Biochemist: This site on a bacterial antibiotic biosynthesis monooxygenase mixes greasy aromatic and aliphatic side chains with polar and charged ones. How does a nanobody cover the first kind without leaving the second short of partners?

The target: MFVVTVTFTLKPGTRDTFLPLMVENASTSLREEAGCQQFDVCLGDDPETVFLYEVYDDSAAFSAHLESVHFQSFDTAVADMIATKVVHQYSEVIR

The starting nanobody: QVQLQESGGGLVQAGGSLRLSCKASGITFSSYRTTWYRQAPGKERELVALIAPNGGTKTVDSVKGRFTISRDNVQNTVYLEMNNLKPEDTAVYYCNAERSWLNEEYWGQGTQVTVSS

The two are predicted to dock like this:
């Protein structure tokens, strides 16, 4: 079990364009990637912050996600909308 | 060691053209998203164009139709073709290679582009 968390801070005025693209990437990942177990797009009170909670079978499954056409299309499309991106990876999950 | 080395900057008159190059050692560009940024004096660094590992590209609206990013995988080099240059394109141009989803990023030293009116 391999967990990835992402916190985006978006540039002002980009959320309405960013969010549909992120949701499409998330739903495509769940549908087409055998190793993608969970992909949550989380919103809080701050309109410029988007949080991702992603669960993969292992780190190789996450690498496969990063190599996918749907991810690379998403990443290219949103690159100029992001002010900051913080990524954390967790290979040890206690339940 | 990973090194990115920019070249091709210089002084050019408005309406002119330049080609910037970024050559990598220690990494293979086809595995990285490569981005050209620029920074004018007193301004924040801004994204200009990028090329994804799969070859997909994006160019920001302010330079769309004038600038083209490309990659030569044999030479391990990324290019920025800049046409119809304007004084507002004057900046230091930086090459960036990243797999930011794996917390990996490299920067070049930058190359100066100066466009005279």
């Amino acid at each position: 079990m391999f967990v990835v968390t992402v916190t985006f801070t978006l540039k002002p005025g980009t959320r309405d364009t960013f969010l549909p693209l992120m949701v499409e990437n998330a739903s495509t990942s769940l549908r087409e990637e055998a190793g993608c177990q969970q992909f949550d797009v989380c919103l809080g009170d701050d309109p410029e912050t988007v949080f991702l909670y992603e669960v993969y079978d292992d780190s190789a499954a996450f690498s496969a996600h990063l190599e996918s056409v749907h991810f690379q299309s998403f990443d290219t499309a949103v690159a100029d909308m992001i002010a900051t991106k913080v990524v954390h990876q967790y290979s040890e999950v206690i339940r | 060691q990973v090194q990115l080395q920019e070249s091709g900057g210089g002084l050019v008159q408005a309406g002119g053209s330049l080609r910037l190059s970024c050559k990598a050692s220690g990494i293979t560009f086809s595995s990285y998203r490569t981005t050209w940024y620029r920074q004018a004096p007193g301004k924040e660094r801004e994204l200009v164009a990028l090329i994804a590992p799969n070859g997909g590209t994006k160019t920001v609206d302010s330079v769309k139709g004038r600038f083209t990013i490309s990659r030569d995988n044999v030479q391990n080099t990324v290019y920025l073709e800049m046409n119809n240059l304007k004084p507002e394109d004057t900046a230091v141009y930086y090459c960036n290679a990243e797999r930011s989803w794996l917390n990996e990023e490299y920067w070049g030293q930058g190359t100066q582009v100066t466009v005279s009116s």

Structural biologist: The structures and the effects of every replacement come from computation, with no experimental measurement. Numbering is sequential along each chain, with no antibody scheme applied. In the starting model, the binder's CDR2 lies along a target helix, its Arg33 pairs with target Asp75, and its CDR3 reaches a hydrophobic patch between helices and strands.

Biochemist: Take A52E with N54L, in CDR2. Ala52 grazes target Gln72 and Thr76, while Asn54 packs against Gln72 and hydrogen-bonds to it.

Structural biologist: Predicted binding is far weaker, and no reliable pose emerges. A charge in tight quarters or the loss of the amide could be responsible.

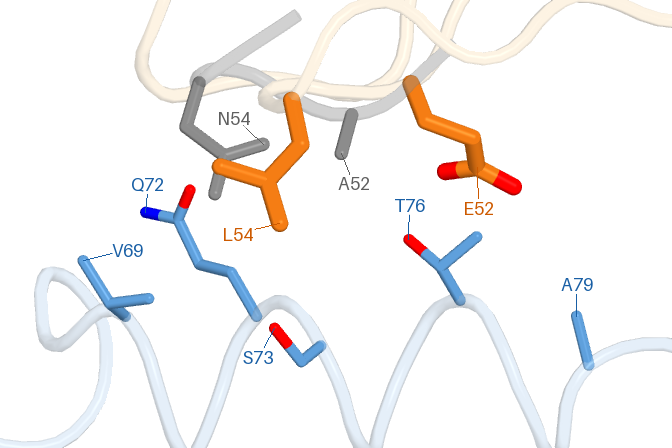
A52E and N54L near target Gln72, Ser73 and Thr76, with old side chains gray, new ones orange and target residues blue. In every panel, a dashed line is a polar contact in that particular model; the text follows the consensus of the predictions, so the two can differ.

Biochemist: What about G56S with L102I? Gly56 has no lasting contact, and Leu102, in CDR3, rests on target Phe62 and Leu66.

Structural biologist: The variant underperforms in silico. Ser56 only skims target Thr76, and Ile102 brushes Phe62, Leu66 and Gln89. Looser packing or a poorly suited serine might explain it.

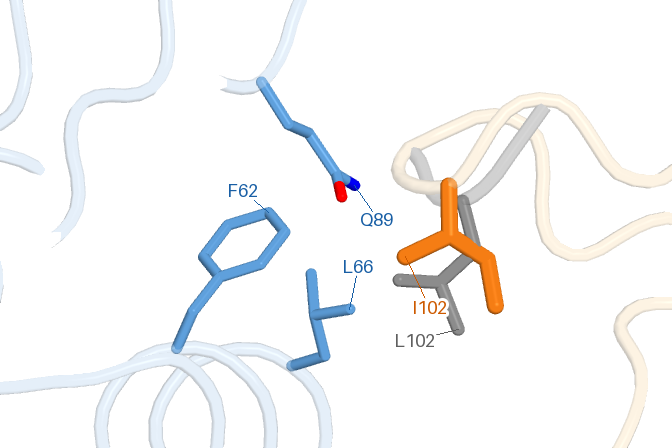
L102I beside target Phe62, Leu66 and Gln89.

Biochemist: And G56L alone, at that unengaged glycine?

Structural biologist: It is predicted to be advantageous and becomes the baseline. Leu56 packs on target Ser73, probably covering helix surface that glycine leaves bare.

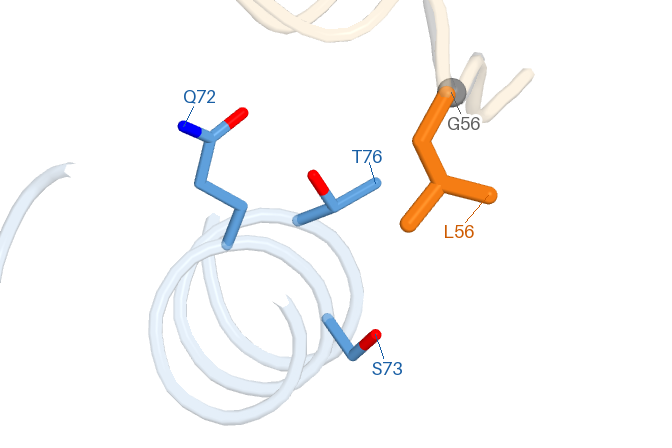
G56L beside target Gln72, Ser73 and Thr76.

Biochemist: Ser100 in CDR3 hydrogen-bonds to target Lys85. What does S100K do?

Structural biologist: It is predicted to be severely damaging. Lys100 lies against Lys85 without that bond, and binder Arg33 is now close too. Crowding positive charges is a likely cost.

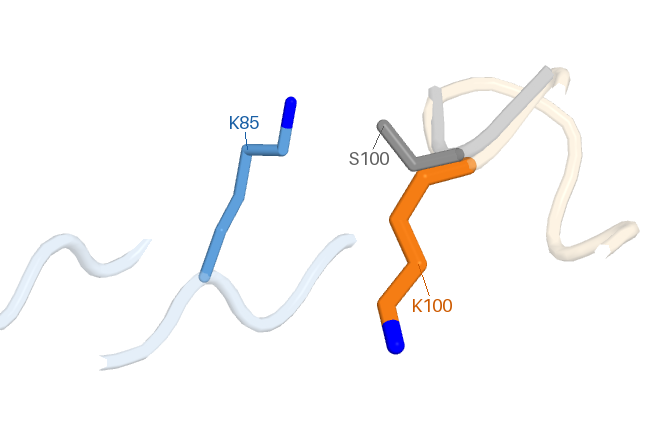
S100K beside target Lys85.

Biochemist: Suppose P53Y accompanies L102I. Pro53 packs on target Gln72, and Leu102 on Phe62 and Leu66.

Structural biologist: This pair is predicted to bind much worse. Tyr53 still meets Gln72, but binder Asn54 loses its backbone hydrogen bond there, and Ile102 makes only glancing contacts. The large ring may shift CDR2, though it isn't tested alone.

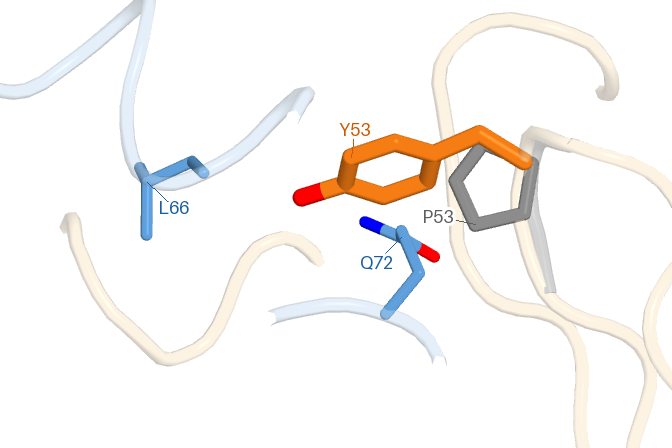
P53Y with target Leu66 and Gln72.

Biochemist: How does L56D fare, given that Leu56 sits on target Ser73?

Structural biologist: It underperforms badly in silico. Asp56 finds no steady partner, and target Gln72 loses both Pro53's packing and Asn54's backbone bond. A short, water-seeking carboxylate seems a poor anchor for this loop.

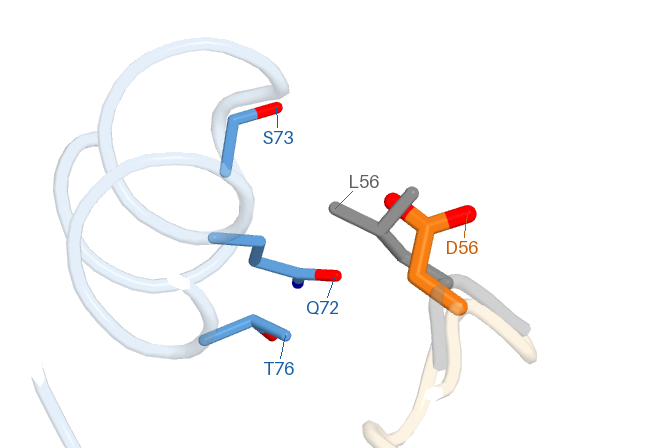
L56D near target Gln72, Ser73 and Thr76.

Biochemist: Consider T28S with A52S. Thr28, in CDR1, makes no stable contact, and Ala52 just reaches target Gln72 and Thr76.

Structural biologist: Predicted binding is stronger, so both serines join the baseline. Their contacts are essentially those of the old residues, leaving the gain unexplained and neither one with individual credit.

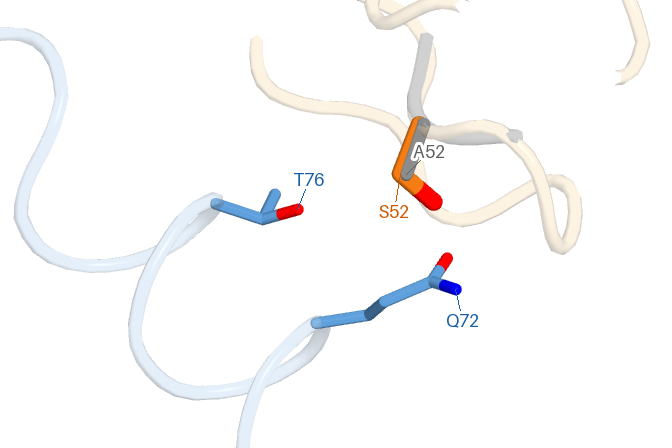
A52S beside target Gln72 and Thr76.

Biochemist: And N54W? Asn54 packs on target Gln72 and bonds to it through its backbone.

Structural biologist: That variant is predicted to bind far worse. Trp54 spreads across target Glu67, Val69 and Gln72, but the backbone bond disappears. Accommodating the indole may pull the loop out of position.

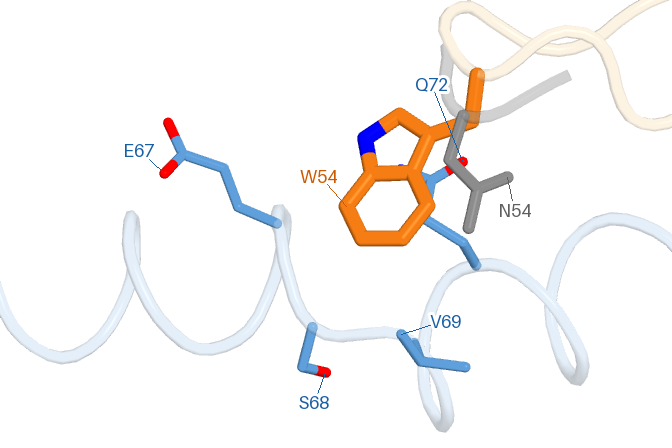
N54W with target Glu67, Ser68, Val69 and Gln72.

Biochemist: What of L56H with S100W? Leu56 now covers target Ser73 and Thr76, and Ser100 bonds to Lys85.

Structural biologist: Together they are predicted to be highly damaging. His56 scarcely reaches Thr76. Trp100 packs on target Val6, Phe8, Lys85 and Val87 and bonds to Asp75, but binder Trp101 loses Val6, Phe8 and Phe74. The tryptophans appear to compete for one patch, and losing the leucine may add to the cost.

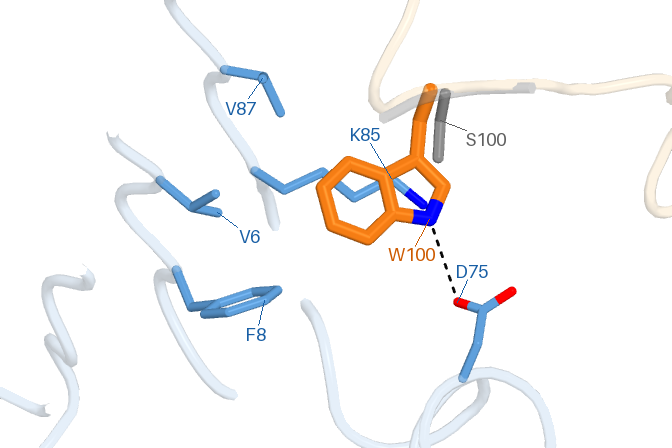
S100W among target Val6, Phe8, Asp75, Lys85 and Val87.

Biochemist: Then R33Y with L56E. Arg33, in CDR1, forms a salt bridge with target Asp75, while Leu56 lies on Ser73 and Thr76.

Structural biologist: Predicted binding is much weaker, with no trustworthy pose to inspect. Removing the ion pair and putting a charge in leucine's place are both plausible causes.

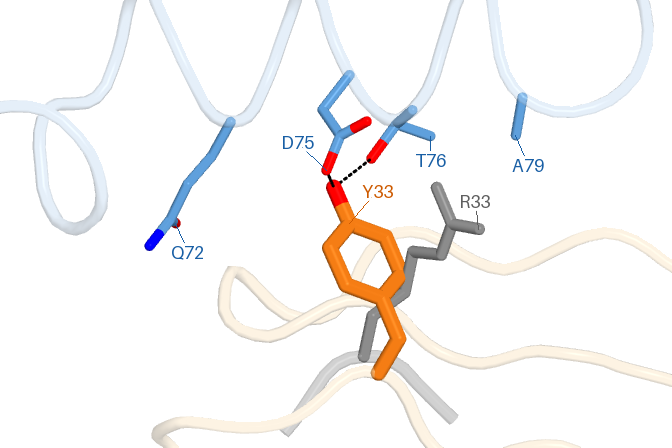
R33Y near target Gln72, Asp75, Thr76 and Ala79.

Biochemist: How about L50T with P53T? Leu50 rests on target Thr76, and Pro53 on Gln72.

Structural biologist: They are predicted to be tolerated, with little net change, and the baseline stays. Thr50 only brushes target Thr76 and Ala79, but Thr53 hydrogen-bonds to Gln72, and binder Arg33 to Thr76. New polar contacts may offset the lost packing.

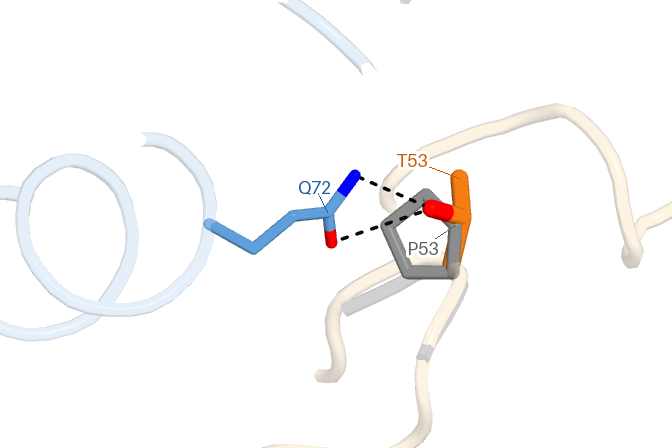
P53T beside target Gln72.

Biochemist: What does L102I do by itself to the leucine lying on target Phe62 and Leu66?

Structural biologist: Predicted binding is about the same, and leucine is retained. Ile102 touches those two and Gln89 lightly, so a snug fit seems dispensable here. That casts suspicion on G56S and P53Y in the earlier pairs, although their baselines differ.

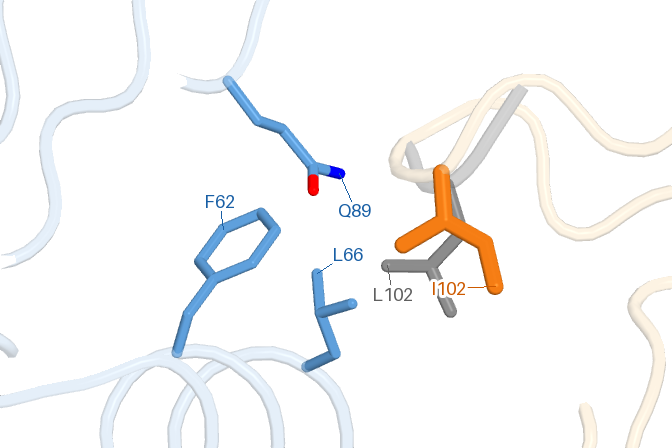
L102I with target Phe62, Leu66 and Gln89.

Biochemist: Take W101V with N103F. Trp101 packs on target Val6, Phe8, Leu66, Phe71, Phe74 and Lys85, and bonds to Asp75 and, through its backbone, Gln89. Asn103 bonds to the backbone of target Val87.

Structural biologist: The variant underperforms by a wide margin in silico. Val101 keeps the Gln89 bond but takes over Phe62 and Leu66 from binder Leu102. Phe103 packs on Val87 and Gln89 without asparagine's bond. CDR3 seems to slip, and either replacement could drive that.

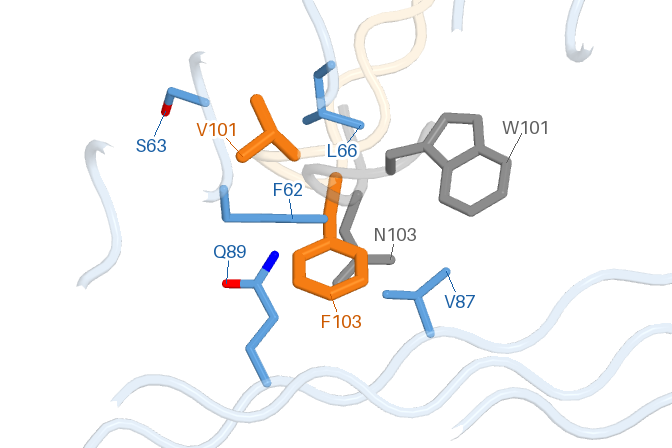
W101V and N103F, with the old binder laid onto the new pose, near target Phe62, Leu66, Val87 and Gln89.

Biochemist: Would L56K suit the spot where leucine covers target Ser73 and Thr76?

Structural biologist: It is predicted to bind far worse. Lys56 hardly meets either, and binder Pro53 comes off target Gln72. With aspartate also costly, this position apparently wants nonpolar packing over either charge.

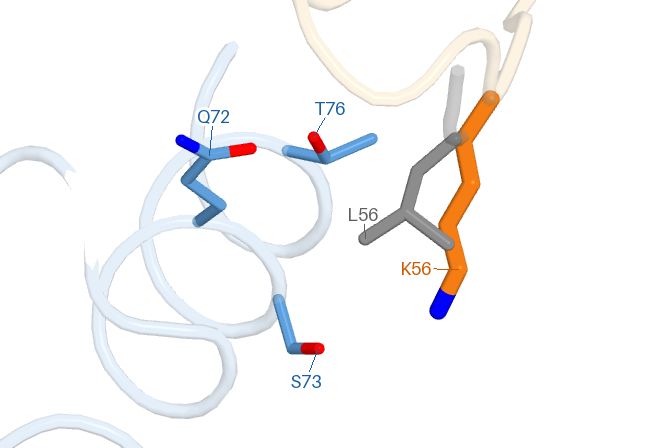
L56K near target Gln72, Ser73 and Thr76.

Biochemist: And W101Y, where tryptophan spans the hydrophobic patch and bonds to target Asp75 and Gln89?

Structural biologist: It outperforms the baseline in silico and replaces it. Tyr101 gives up target Phe8, Phe74 and the Asp75 bond, gains Phe62 and Val87, and keeps its other contacts. The smaller ring may seat more easily, though the contacts don't settle why. The gain comes even with binder Arg33 near target Lys85.

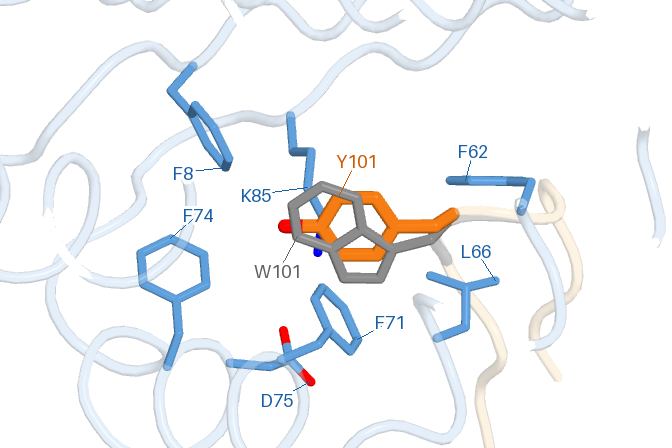
W101Y among target Phe8, Phe62, Leu66, Phe71, Phe74, Asp75 and Lys85.

Biochemist: What happens with S100I, at the serine bonded to target Lys85?

Structural biologist: Predicted binding is weaker. Ile100 packs on target Phe71 and Asp75, and binder Glu98 pairs with Lys85 instead. Alongside the lysine and tryptophan variants, this suggests that the charged surroundings suit a small, neutral hydrogen-bonding residue.

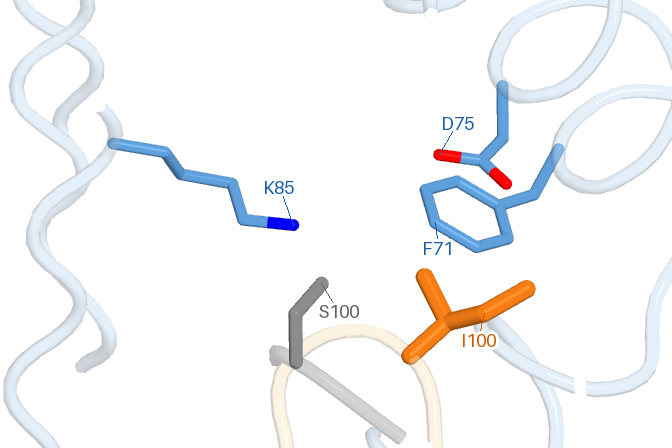
S100I with target Phe71, Asp75 and Lys85.

Biochemist: How about Y101N? Tyr101 touches target Val6, Phe62, Leu66, Phe71, Lys85 and Val87, with a backbone bond to Gln89.

Structural biologist: It is predicted to be tolerated, roughly matching tyrosine, which stays. Asn101 keeps Leu66, Phe71, Val87 and the backbone bond, and hydrogen-bonds to Lys85, while binder Ser100 switches to target Asp75. Polar bonds can apparently stand in for the ring.

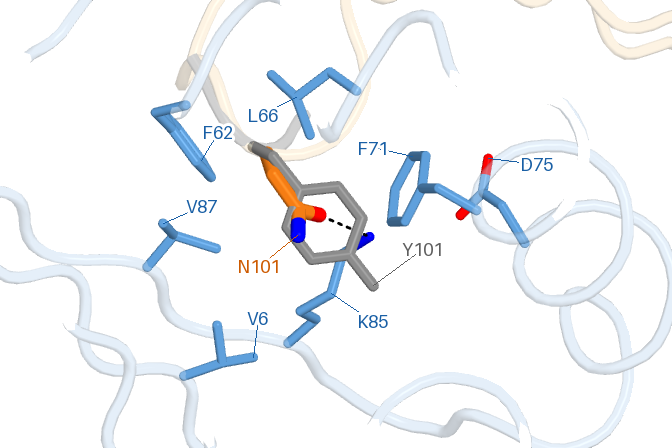
Y101N among target Val6, Phe62, Leu66, Phe71, Asp75, Lys85 and Val87.

Biochemist: And R33W? Arg33 packs against target Asp75 and forms a salt bridge with it, but also sits near the like-charged Lys85.

Structural biologist: The replacement is predicted to be very damaging. Trp33 packs on target Phe71, Gln72 and Asp75 but offers no countercharge. The salt bridge is probably worth more than relief from Lys85.

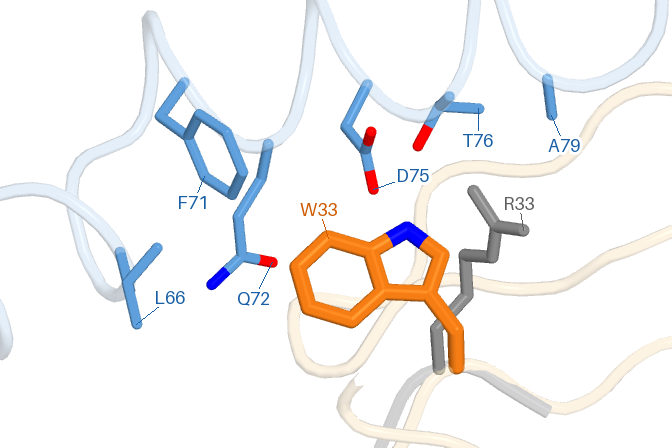
R33W near target Phe71, Gln72, Asp75 and Thr76.

Biochemist: What about Y101W with L102M? Tyr101 occupies the hydrophobic patch, and Leu102 rests on target Phe62 and Leu66.

Structural biologist: This variant is predicted to bind worse. Trp101 recovers its earlier contacts, and Met102 touches the same residues as leucine. The result fits the earlier preference for tyrosine, though methionine's share is unknown.

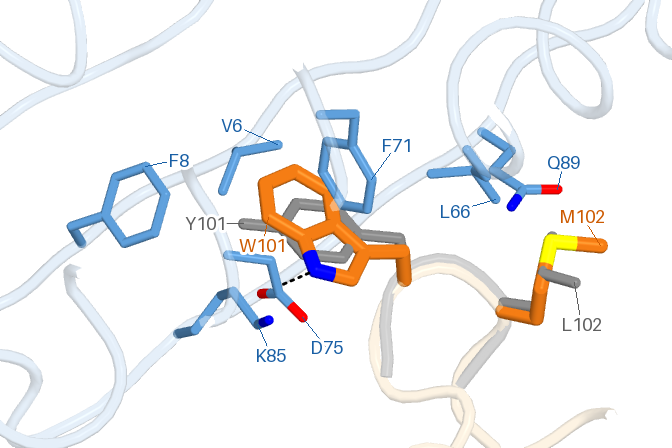
Y101W and L102M near target Val6, Phe8, Leu66, Phe71, Asp75, Lys85 and Gln89.

Biochemist: Which design comes out best overall?

Structural biologist: The one carrying T28S, A52S, G56L and W101Y. It is predicted to bind far better than the start, with a confidently modelled interface.

Its sequence: QVQLQESGGGLVQAGGSLRLSCKASGISFSSYRTTWYRQAPGKERELVALISPNGLTKTVDSVKGRFTISRDNVQNTVYLEMNNLKPEDTAVYYCNAERSYLNEEYWGQGTQVTVSS

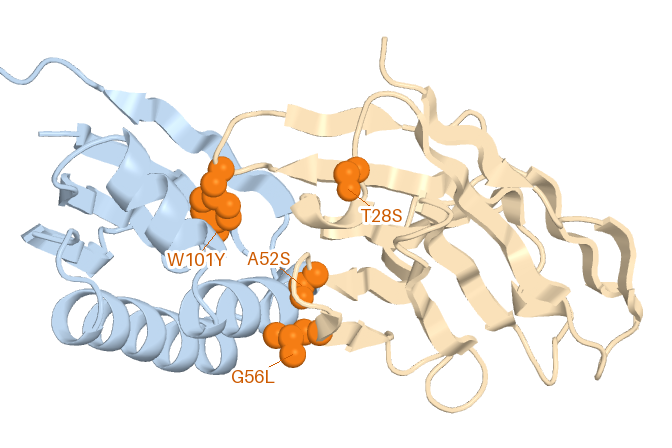
The final complex, with the target pale blue, the binder pale orange and side chains that differ from the start as orange spheres.

Biochemist: So what does this target want from a binder?

Structural biologist: Along the helix, the predictions favor arginine at binder position 33 to pair with target Asp75, leucine at 56 over Ser73 and Thr76, and compact residues at 52 to 54, with the backbone of Asn54 bonded to Gln72. Binder Leu47 on target Ala79 and Lys58 paired with Asp80 also contribute contacts, but are never varied.

In CDR3 they favor serine at 100 beside target Lys85, tyrosine or asparagine at 101, and leucine or isoleucine at 102, with binder residues 101 and 103 hydrogen-bonded to the target strand at Gln89 and Val87. They disfavor either charge at 56, lysine or hydrophobic bulk at 100, and large rings at 33, 54 and probably 53. Extra packing tends not to pay in these models when it costs an established polar bond at those positions.